# Fitting a nanobody to LolB, edit by edit

How do you grip a surface where oily side chains sit right beside charged ones? Covering rings keeps them away from water, which is favorable, but burying a charge is costly unless it finds a partner. That is our problem at this site on LolB, an outer-membrane lipoprotein from Chromohalobacter salexigens.

Here is the target: CASQAPSPDQSRDRGDWEAQIERLQTLDAWSLAGKVGLRTNEGSESANIDWQQRPDTYRILISGPFGAGRTLLTGRPGAVTLTNGEGRFEAETPEALMEQQLGWSLPISALDYWVRGLPAPEGGERIEHDEQGFPQQLRQFGWTIEYRDWTRADTLWMPRRLVMTYGELRATLVANQWQLLSDT

And here is the starting nanobody: DVQLVESGGGLVQPGGSLRLSCVASGFTFHLAPMGWVRQAPGKGLEWVSEIGYMGFTNYADSVKGRFAISRDNAKNTLYLQMNRLKPEDTAVYYCARGELSRGEIDYAGQGTQVTVSS

Predicted starting complex, target first:
Amino acid sequence: CASQAPSPDQSRDRGDWEAQIERLQTLDAWSLAGKVGLRTNEGSESANIDWQQRPDTYRILISGPFGAGRTLLTGRPGAVTLTNGEGRFEAETPEALMEQQLGWSLPISALDYWVRGLPAPEGGERIEHDEQGFPQQLRQFGWTIEYRDWTRADTLWMPRRLVMTYGELRATLVANQWQLLSDT
Amino acid sequence: DVQLVESGGGLVQPGGSLRLSCVASGFTFHLAPMGWVRQAPGKGLEWVSEIGYMGFTNYADSVKGRFAISRDNAKNTLYLQMNRLKPEDTAVYYCARGELSRGEIDYAGQGTQVTVSS
Repeated sequence: CASQAPSPDQSRDRGDWEAQIERLQTLDAWSLAGKVGLRTNEGSESANIDWQQRPDTYRILISGPFGAGRTLLTGRPGAVTLTNGEGRFEAETPEALMEQQLGWSLPISALDYWVRGLPAPEGGERIEHDEQGFPQQLRQFGWTIEYRDWTRADTLWMPRRLVMTYGELRATLVANQWQLLSDT
Repeated sequence: DVQLVESGGGLVQPGGSLRLSCVASGFTFHLAPMGWVRQAPGKGLEWVSEIGYMGFTNYADSVKGRFAISRDNAKNTLYLQMNRLKPEDTAVYYCARGELSRGEIDYAGQGTQVTVSS
């Protein structure tokens, strides 16, 4: 494989992925702002997403245009709250709350890893890499995740566009902004 | 460690019913695709049914309309309701994690015997 042309704009190079894997695995505080598009056999929707991850907690705000349909998901493993215009709801998993309240669900418990380009730790993953050695397709838990674009955040390459599919369910997440946090 | 423990097998007359159970541990059950495969005497493994993360079900043609797969994520338990059993359904039934209809088995249990007398 030919090497990529030198780039002053920080193109992805062979070896960059391997050099950053451990840092991604230990990254436990970050935020992501962008858009999520959802397509099902019943139609399609799009929303803004603001995800704030901390070592023990997370906060995910999903909102439509002009704030319509705000859904706030907060919690930690085993203790999750969803707040929307209909009230406040609790469950042990975010997936159960999303399905009950939204009629669809993304596997938030695994997506925490997938948005960083990593498989969830439960195993059973299959990963195909692109010519630069970065994840191109990840299959895990019956989901297929296609990494369509990467962006530089601080000193790490982070996914910019993920297309996730499960049966007829298709979700596209575009991370317009990453903020990587080292500690408090 | 991953464990899948099947129960509910037994001997039944043609036309009868059985309900298999599988208790899972050692992984995040509610995220995992689960299902059943079986092995009849002298035969290879045959995929029977699967149920996915969102509750979508799929069945082999030979069991459609007679078998119903379900899961209880709060109890980490997978079920297979088998109705109108036929002698051809005689097999060891294995609970498994994976995309079984694609032939991908991550883990499987020890199995439970189902015998439909002929």

Every structure and binding effect I describe is computed, not measured. Numbering runs sequentially along each chain, without an antibody scheme. Edited residues belong to the binder, and the partners they touch belong to the target. The best design so far is our parent sequence.

## A to T at position 32, Y to L at position 53

A32 grazes F141. Y53 lies against E95, S105, P107, W143 and Y166, hydrogen bonding to S105 and, through its backbone, to Y166. My guess is that these edits greatly weaken binding. The mutant finds no reliable pose, so we cannot tell which edit is responsible.

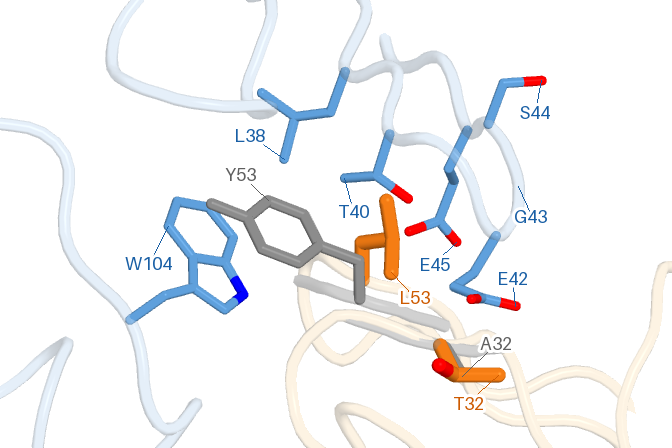
The edits at 32 and 53, with the old binder overlaid on the new pose, show old side chains in gray, new ones in orange and target residues including L38, E45 and W104 in blue. Each close-up shows one of several predicted models, with close polar atoms joined by dashes; a bond that most other predictions lack is treated as absent in the text.

## H to L at position 30, P to M at position 33

H30 touches T93 and hydrogen bonds to E95, while P33 rests on F141. For this mutant, we'd expect weaker binding than the parent sequence's. Its placement is uncertain. Losing a polar partner for E95 could matter, as could losing proline's stiffness.

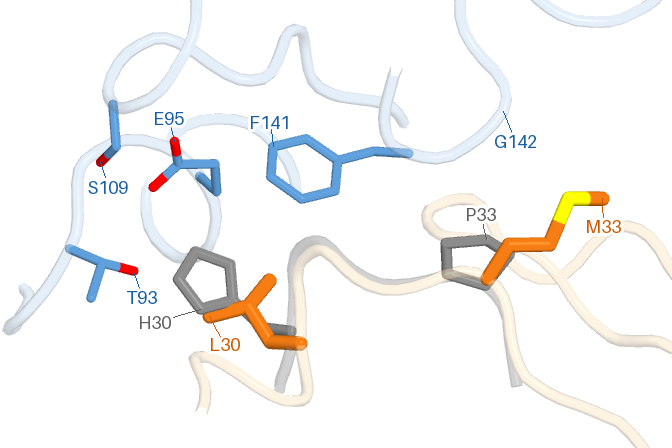
The edits at 30 and 33 appear with target T93, E95 and F141.

## Y to N at position 53, M to Y at position 54

Now we change two neighbors, Y53 with its broad contacts and M54, which leans on Y166. The predicted outcome is a steep decline. No convincing complex emerges, leaving no contacts to explain it.

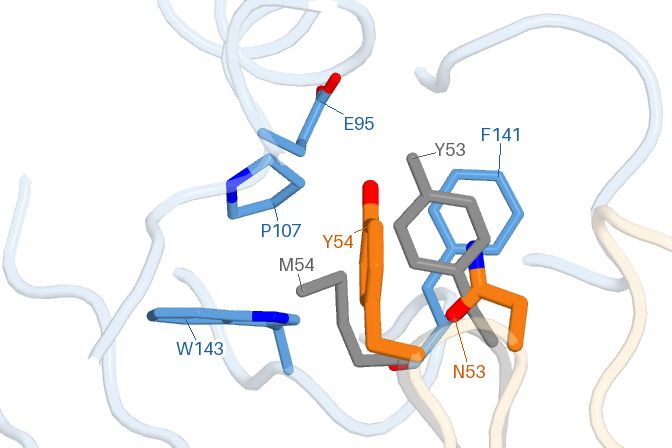
The edits at 53 and 54, with the old binder overlaid on the new pose, appear with target E95, P107, F141 and W143.

## T to S at position 28, F to D at position 56

T28 hydrogen bonds to E122, and F56 only brushes Y166. Introducing serine and aspartate raises predicted affinity sharply, so both enter the parent sequence.

S28 bonds to E122 through both side chain and backbone. D56 touches and hydrogen bonds to Y166, and the binder's M54 now reaches W143. Small polar groups may seat these loops better, though I cannot divide the credit.

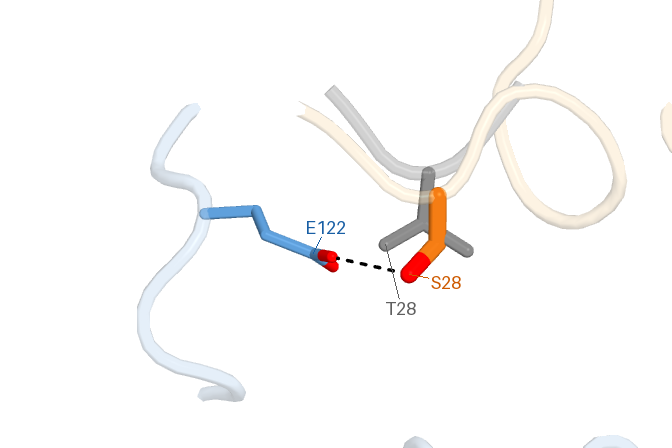
T to S at position 28 is shown with target E122.

## S to T at position 28, D to R at position 56

S28 and D56 hold those bonds to E122 and Y166. My guess is that replacing them weakens binding severely.

T28 keeps only the side-chain bond, and R56 finds no lasting partner. The binder also loses M54's packing and the salt bridge from its E99 to R139. Since the change goes beyond the edited positions, the interface has probably shifted.

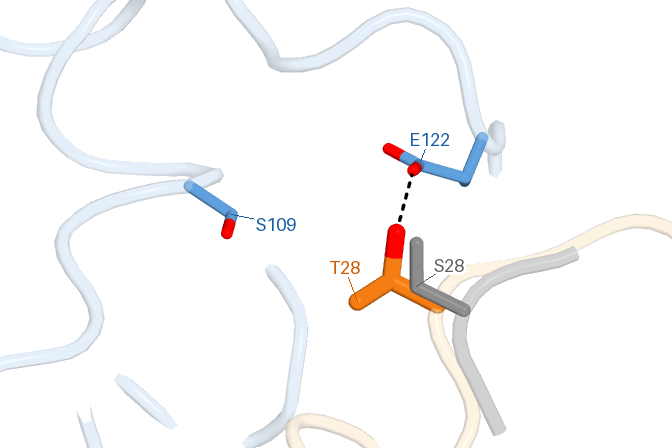
S to T at position 28 is shown with target S109 and E122.

## L to M at position 31

L31 nestles among E95, P107 and F141. With methionine, we'd expect weaker binding than the parent sequence's.

M31 keeps those partners and adds S109 and A110, but the binder's S28 loses its backbone bond to E122 and its H30 leaves T93. The longer chain may gain contacts by displacing its neighbors.

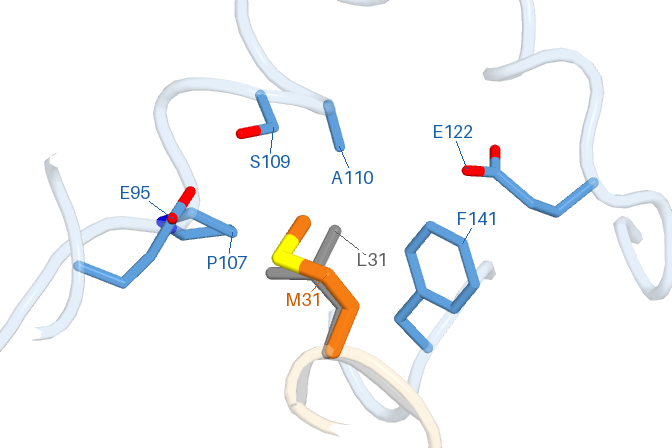
L to M at position 31 is shown with target E95, P107, S109, A110 and F141.

## M to Y at position 54

We make one change, to the methionine lying against W143 and Y166. The computed outcome is an improvement, and we carry it forward.

Y54 keeps both partners, adds L169 and hydrogen bonds to the backbone of S105. Tyrosine plausibly suits this spot by offering a ring to nonpolar neighbors and a hydroxyl to the main chain. Its earlier poor showing therefore casts suspicion on the accompanying N53, although the background differed.

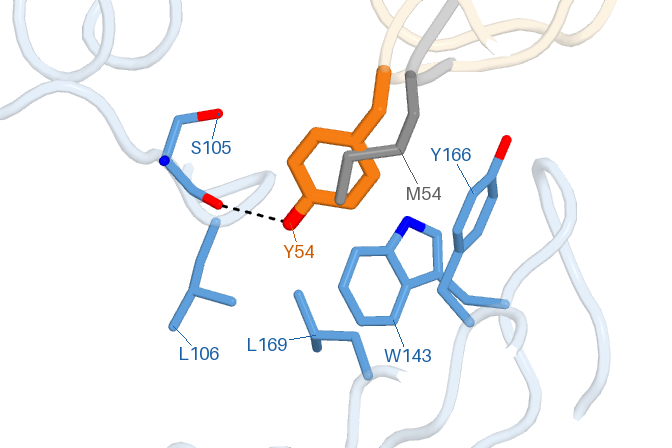
M to Y at position 54 is shown with target S105, W143, Y166 and L169.

## Y to W at position 53

Y53 now contacts E95, P107, W143 and Y166, with hydrogen bonds to S105 and the backbone of L106. Introducing tryptophan lowers modelled affinity drastically.

W53 still packs widely but lacks those two bonds. The binder's Y54 abandons S105, W143 and Y166 for the target's E99. I suspect the larger ring crowds its neighbor out.

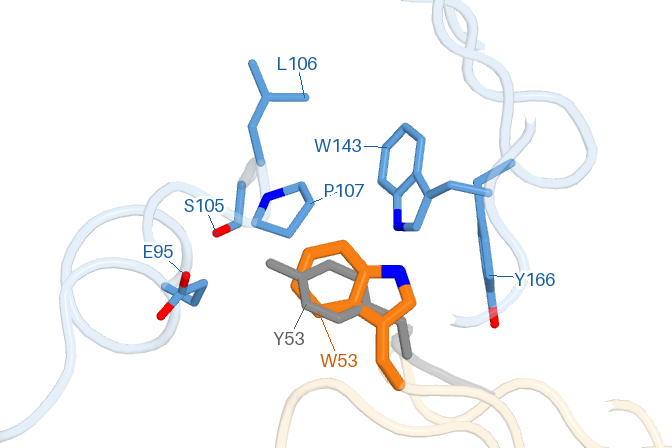
Y to W at position 53 is shown with target E95, P107, W143 and Y166.

## Y to L at position 54

Y54 spans W143, Y166 and L169 and bonds to the S105 backbone. My prediction is that leucine weakens binding. Of those partners, L54 retains only Y166. Being hydrophobic is apparently no substitute for tyrosine's reach and hydroxyl.

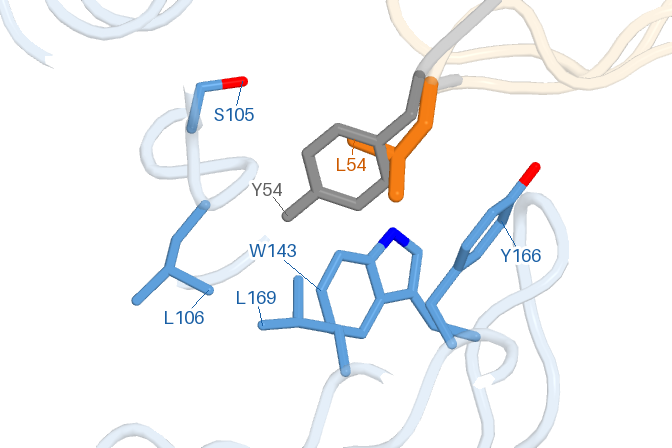
Y to L at position 54 is shown with target S105, W143, Y166 and L169.

## H to R at position 30, Y to F at position 53

H30 touches T93 and bonds to E95, while Y53 bonds to S105 and L106. For this mutant, we'd expect binding slightly below the parent sequence's.

R30 loses the E95 hydrogen bond, but reaches A96 and forms a salt bridge with the target's E99. F53 lacks the hydroxyl's bonds and leaves W143. The new charge pair may not quite repay those losses.

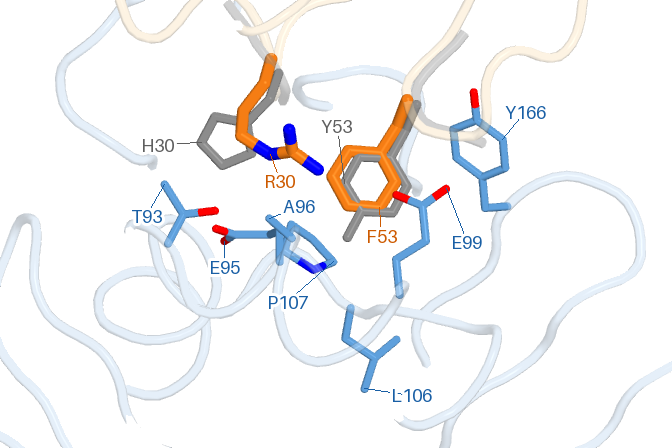
The edits at 30 and 53 appear with target T93, E95, E99, P107 and Y166.

## F to H at position 27, E to Q at position 99

We change F27, which rests on E122, and the binder's E99, which touches G142 and forms a salt bridge with R139. The predicted outcome is a slight improvement, and both edits join the parent sequence.

H27 bonds to E122 through its backbone, as does the binder's S28 once more. Q99 keeps G142 but gives up the salt bridge, while the binder's D106 gains one with R126. The gains seem to narrowly outweigh the losses, though neither edit is tested alone.

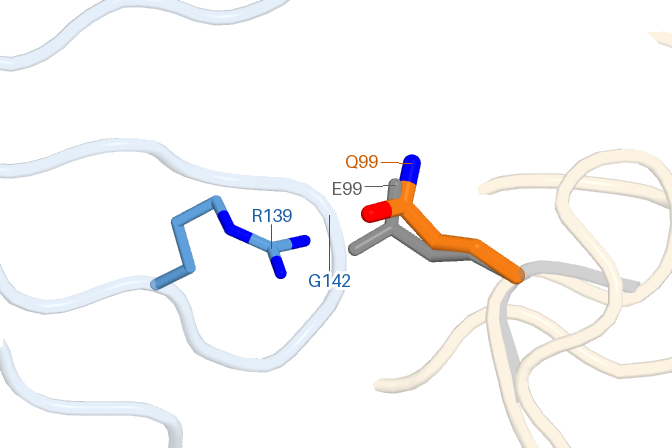
E to Q at position 99 is shown with target R139 and G142.

## Y to F at position 53

This edit removes only the hydroxyl that bonds to S105 and L106. Introducing phenylalanine keeps predicted affinity about level, and the parent sequence retains tyrosine.

F53 preserves the ring's packing and the backbone bond to Y166. Perhaps the hydroxyl's bonds only just repay the cost of taking it out of water.

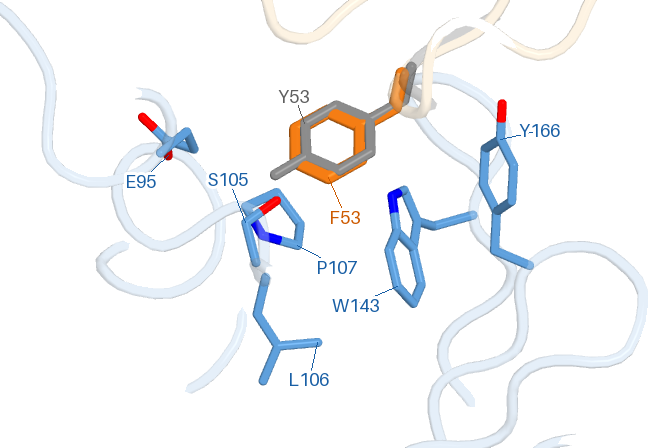
Y to F at position 53 is shown with target S105, L106, W143 and Y166.

## S to K at position 28, G to V at position 52

S28 grips E122, and G52 barely reaches Y166. My guess is that this pair weakens binding greatly. No dependable pose emerges, so I can only speculate that one or both positions lack room for a larger side chain.

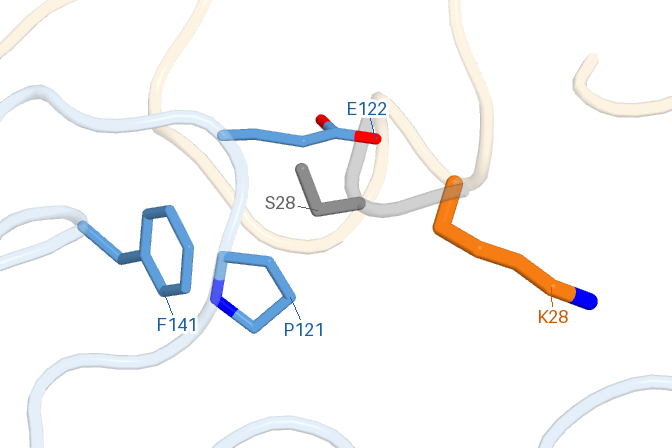
S to K at position 28 is shown with target P121, E122 and F141.

## Y to M at position 54, E to T at position 104

Y54 contacts S105, W143, Y166 and L169, while E104 forms salt bridges with R126 and R139. Here we'd expect far weaker binding than the parent sequence's.

M54 loses S105 and L169, and T104 offers just a hydrogen bond to R126. Methionine already trailed tyrosine at 54, and removing the charge that faces the arginines probably adds to the cost.

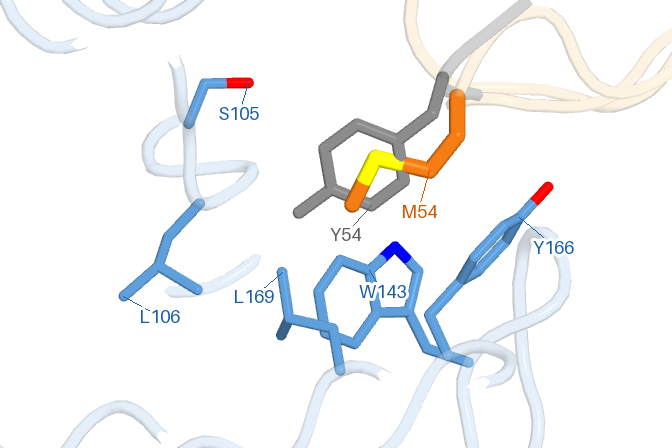
Y to M at position 54 is shown with target S105, W143, Y166 and L169.

## H to R at position 27, Y to S at position 53

We change H27, whose backbone bonds to E122, and Y53, whose ring lies among E95, P107, W143 and Y166. The computed outcome is essentially no change, so the parent sequence stands.

R27 keeps the backbone bond to E122. S53 keeps only its backbone bond to Y166. Elsewhere, the binder's S28 reaches F141 and its R97 forms a salt bridge with E122. These gains may compensate, or the ring may matter less than its contacts suggest.

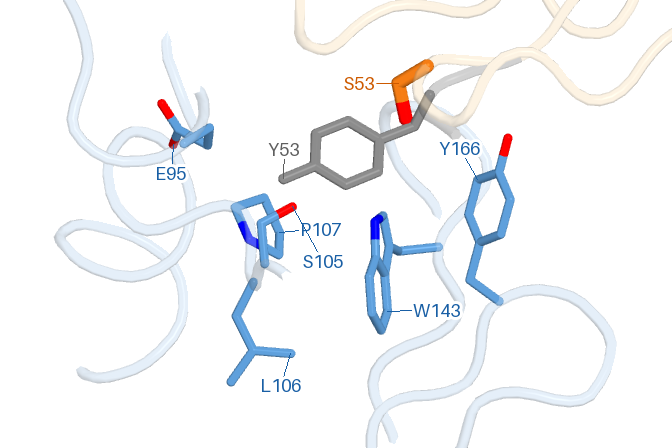
Y to S at position 53 is shown with target E95, P107, W143 and Y166.

## The edits together: H27, S28, Y54, D56 and Q99

The best design has a confidently modelled interface and is predicted to bind far better than the start: DVQLVESGGGLVQPGGSLRLSCVASGHSFHLAPMGWVRQAPGKGLEWVSEIGYYGDTNYADSVKGRFAISRDNAKNTLYLQMNRLKPEDTAVYYCARGQLSRGEIDYAGQGTQVTVSS

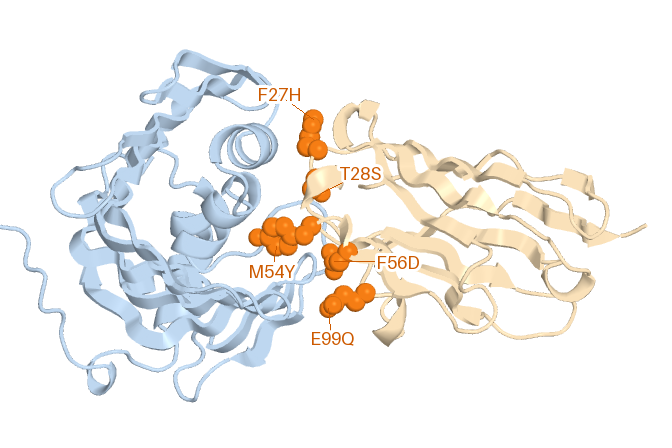
The whole complex shows the target in pale blue and the binder in pale orange, with side chains that differ from the start as orange spheres.

So what does LolB want? The predictions favor tyrosine at binder position 54, covering target W143, Y166 and L169 while bonding to the S105 backbone. They favor small polar S28 and D56 as a pair, facing target E122 and Y166. They prefer leucine to methionine at 31 and, on the weaker evidence of paired edits, support keeping H30 against target E95 and an acid at 104 against target R126 and R139.

Position 53 is subtler. Tyrosine, phenylalanine and, alongside R27, serine fare similarly, so a ring appears optional. At 27, where the bond comes from the backbone, histidine and arginine both seem acceptable, and neutral glutamine serves at 99.

The predictions discourage tryptophan at 53 and leucine at 54. They also disfavor the combinations that put leucine or asparagine at 53, arginine at 56, or extra bulk at 28 and 52.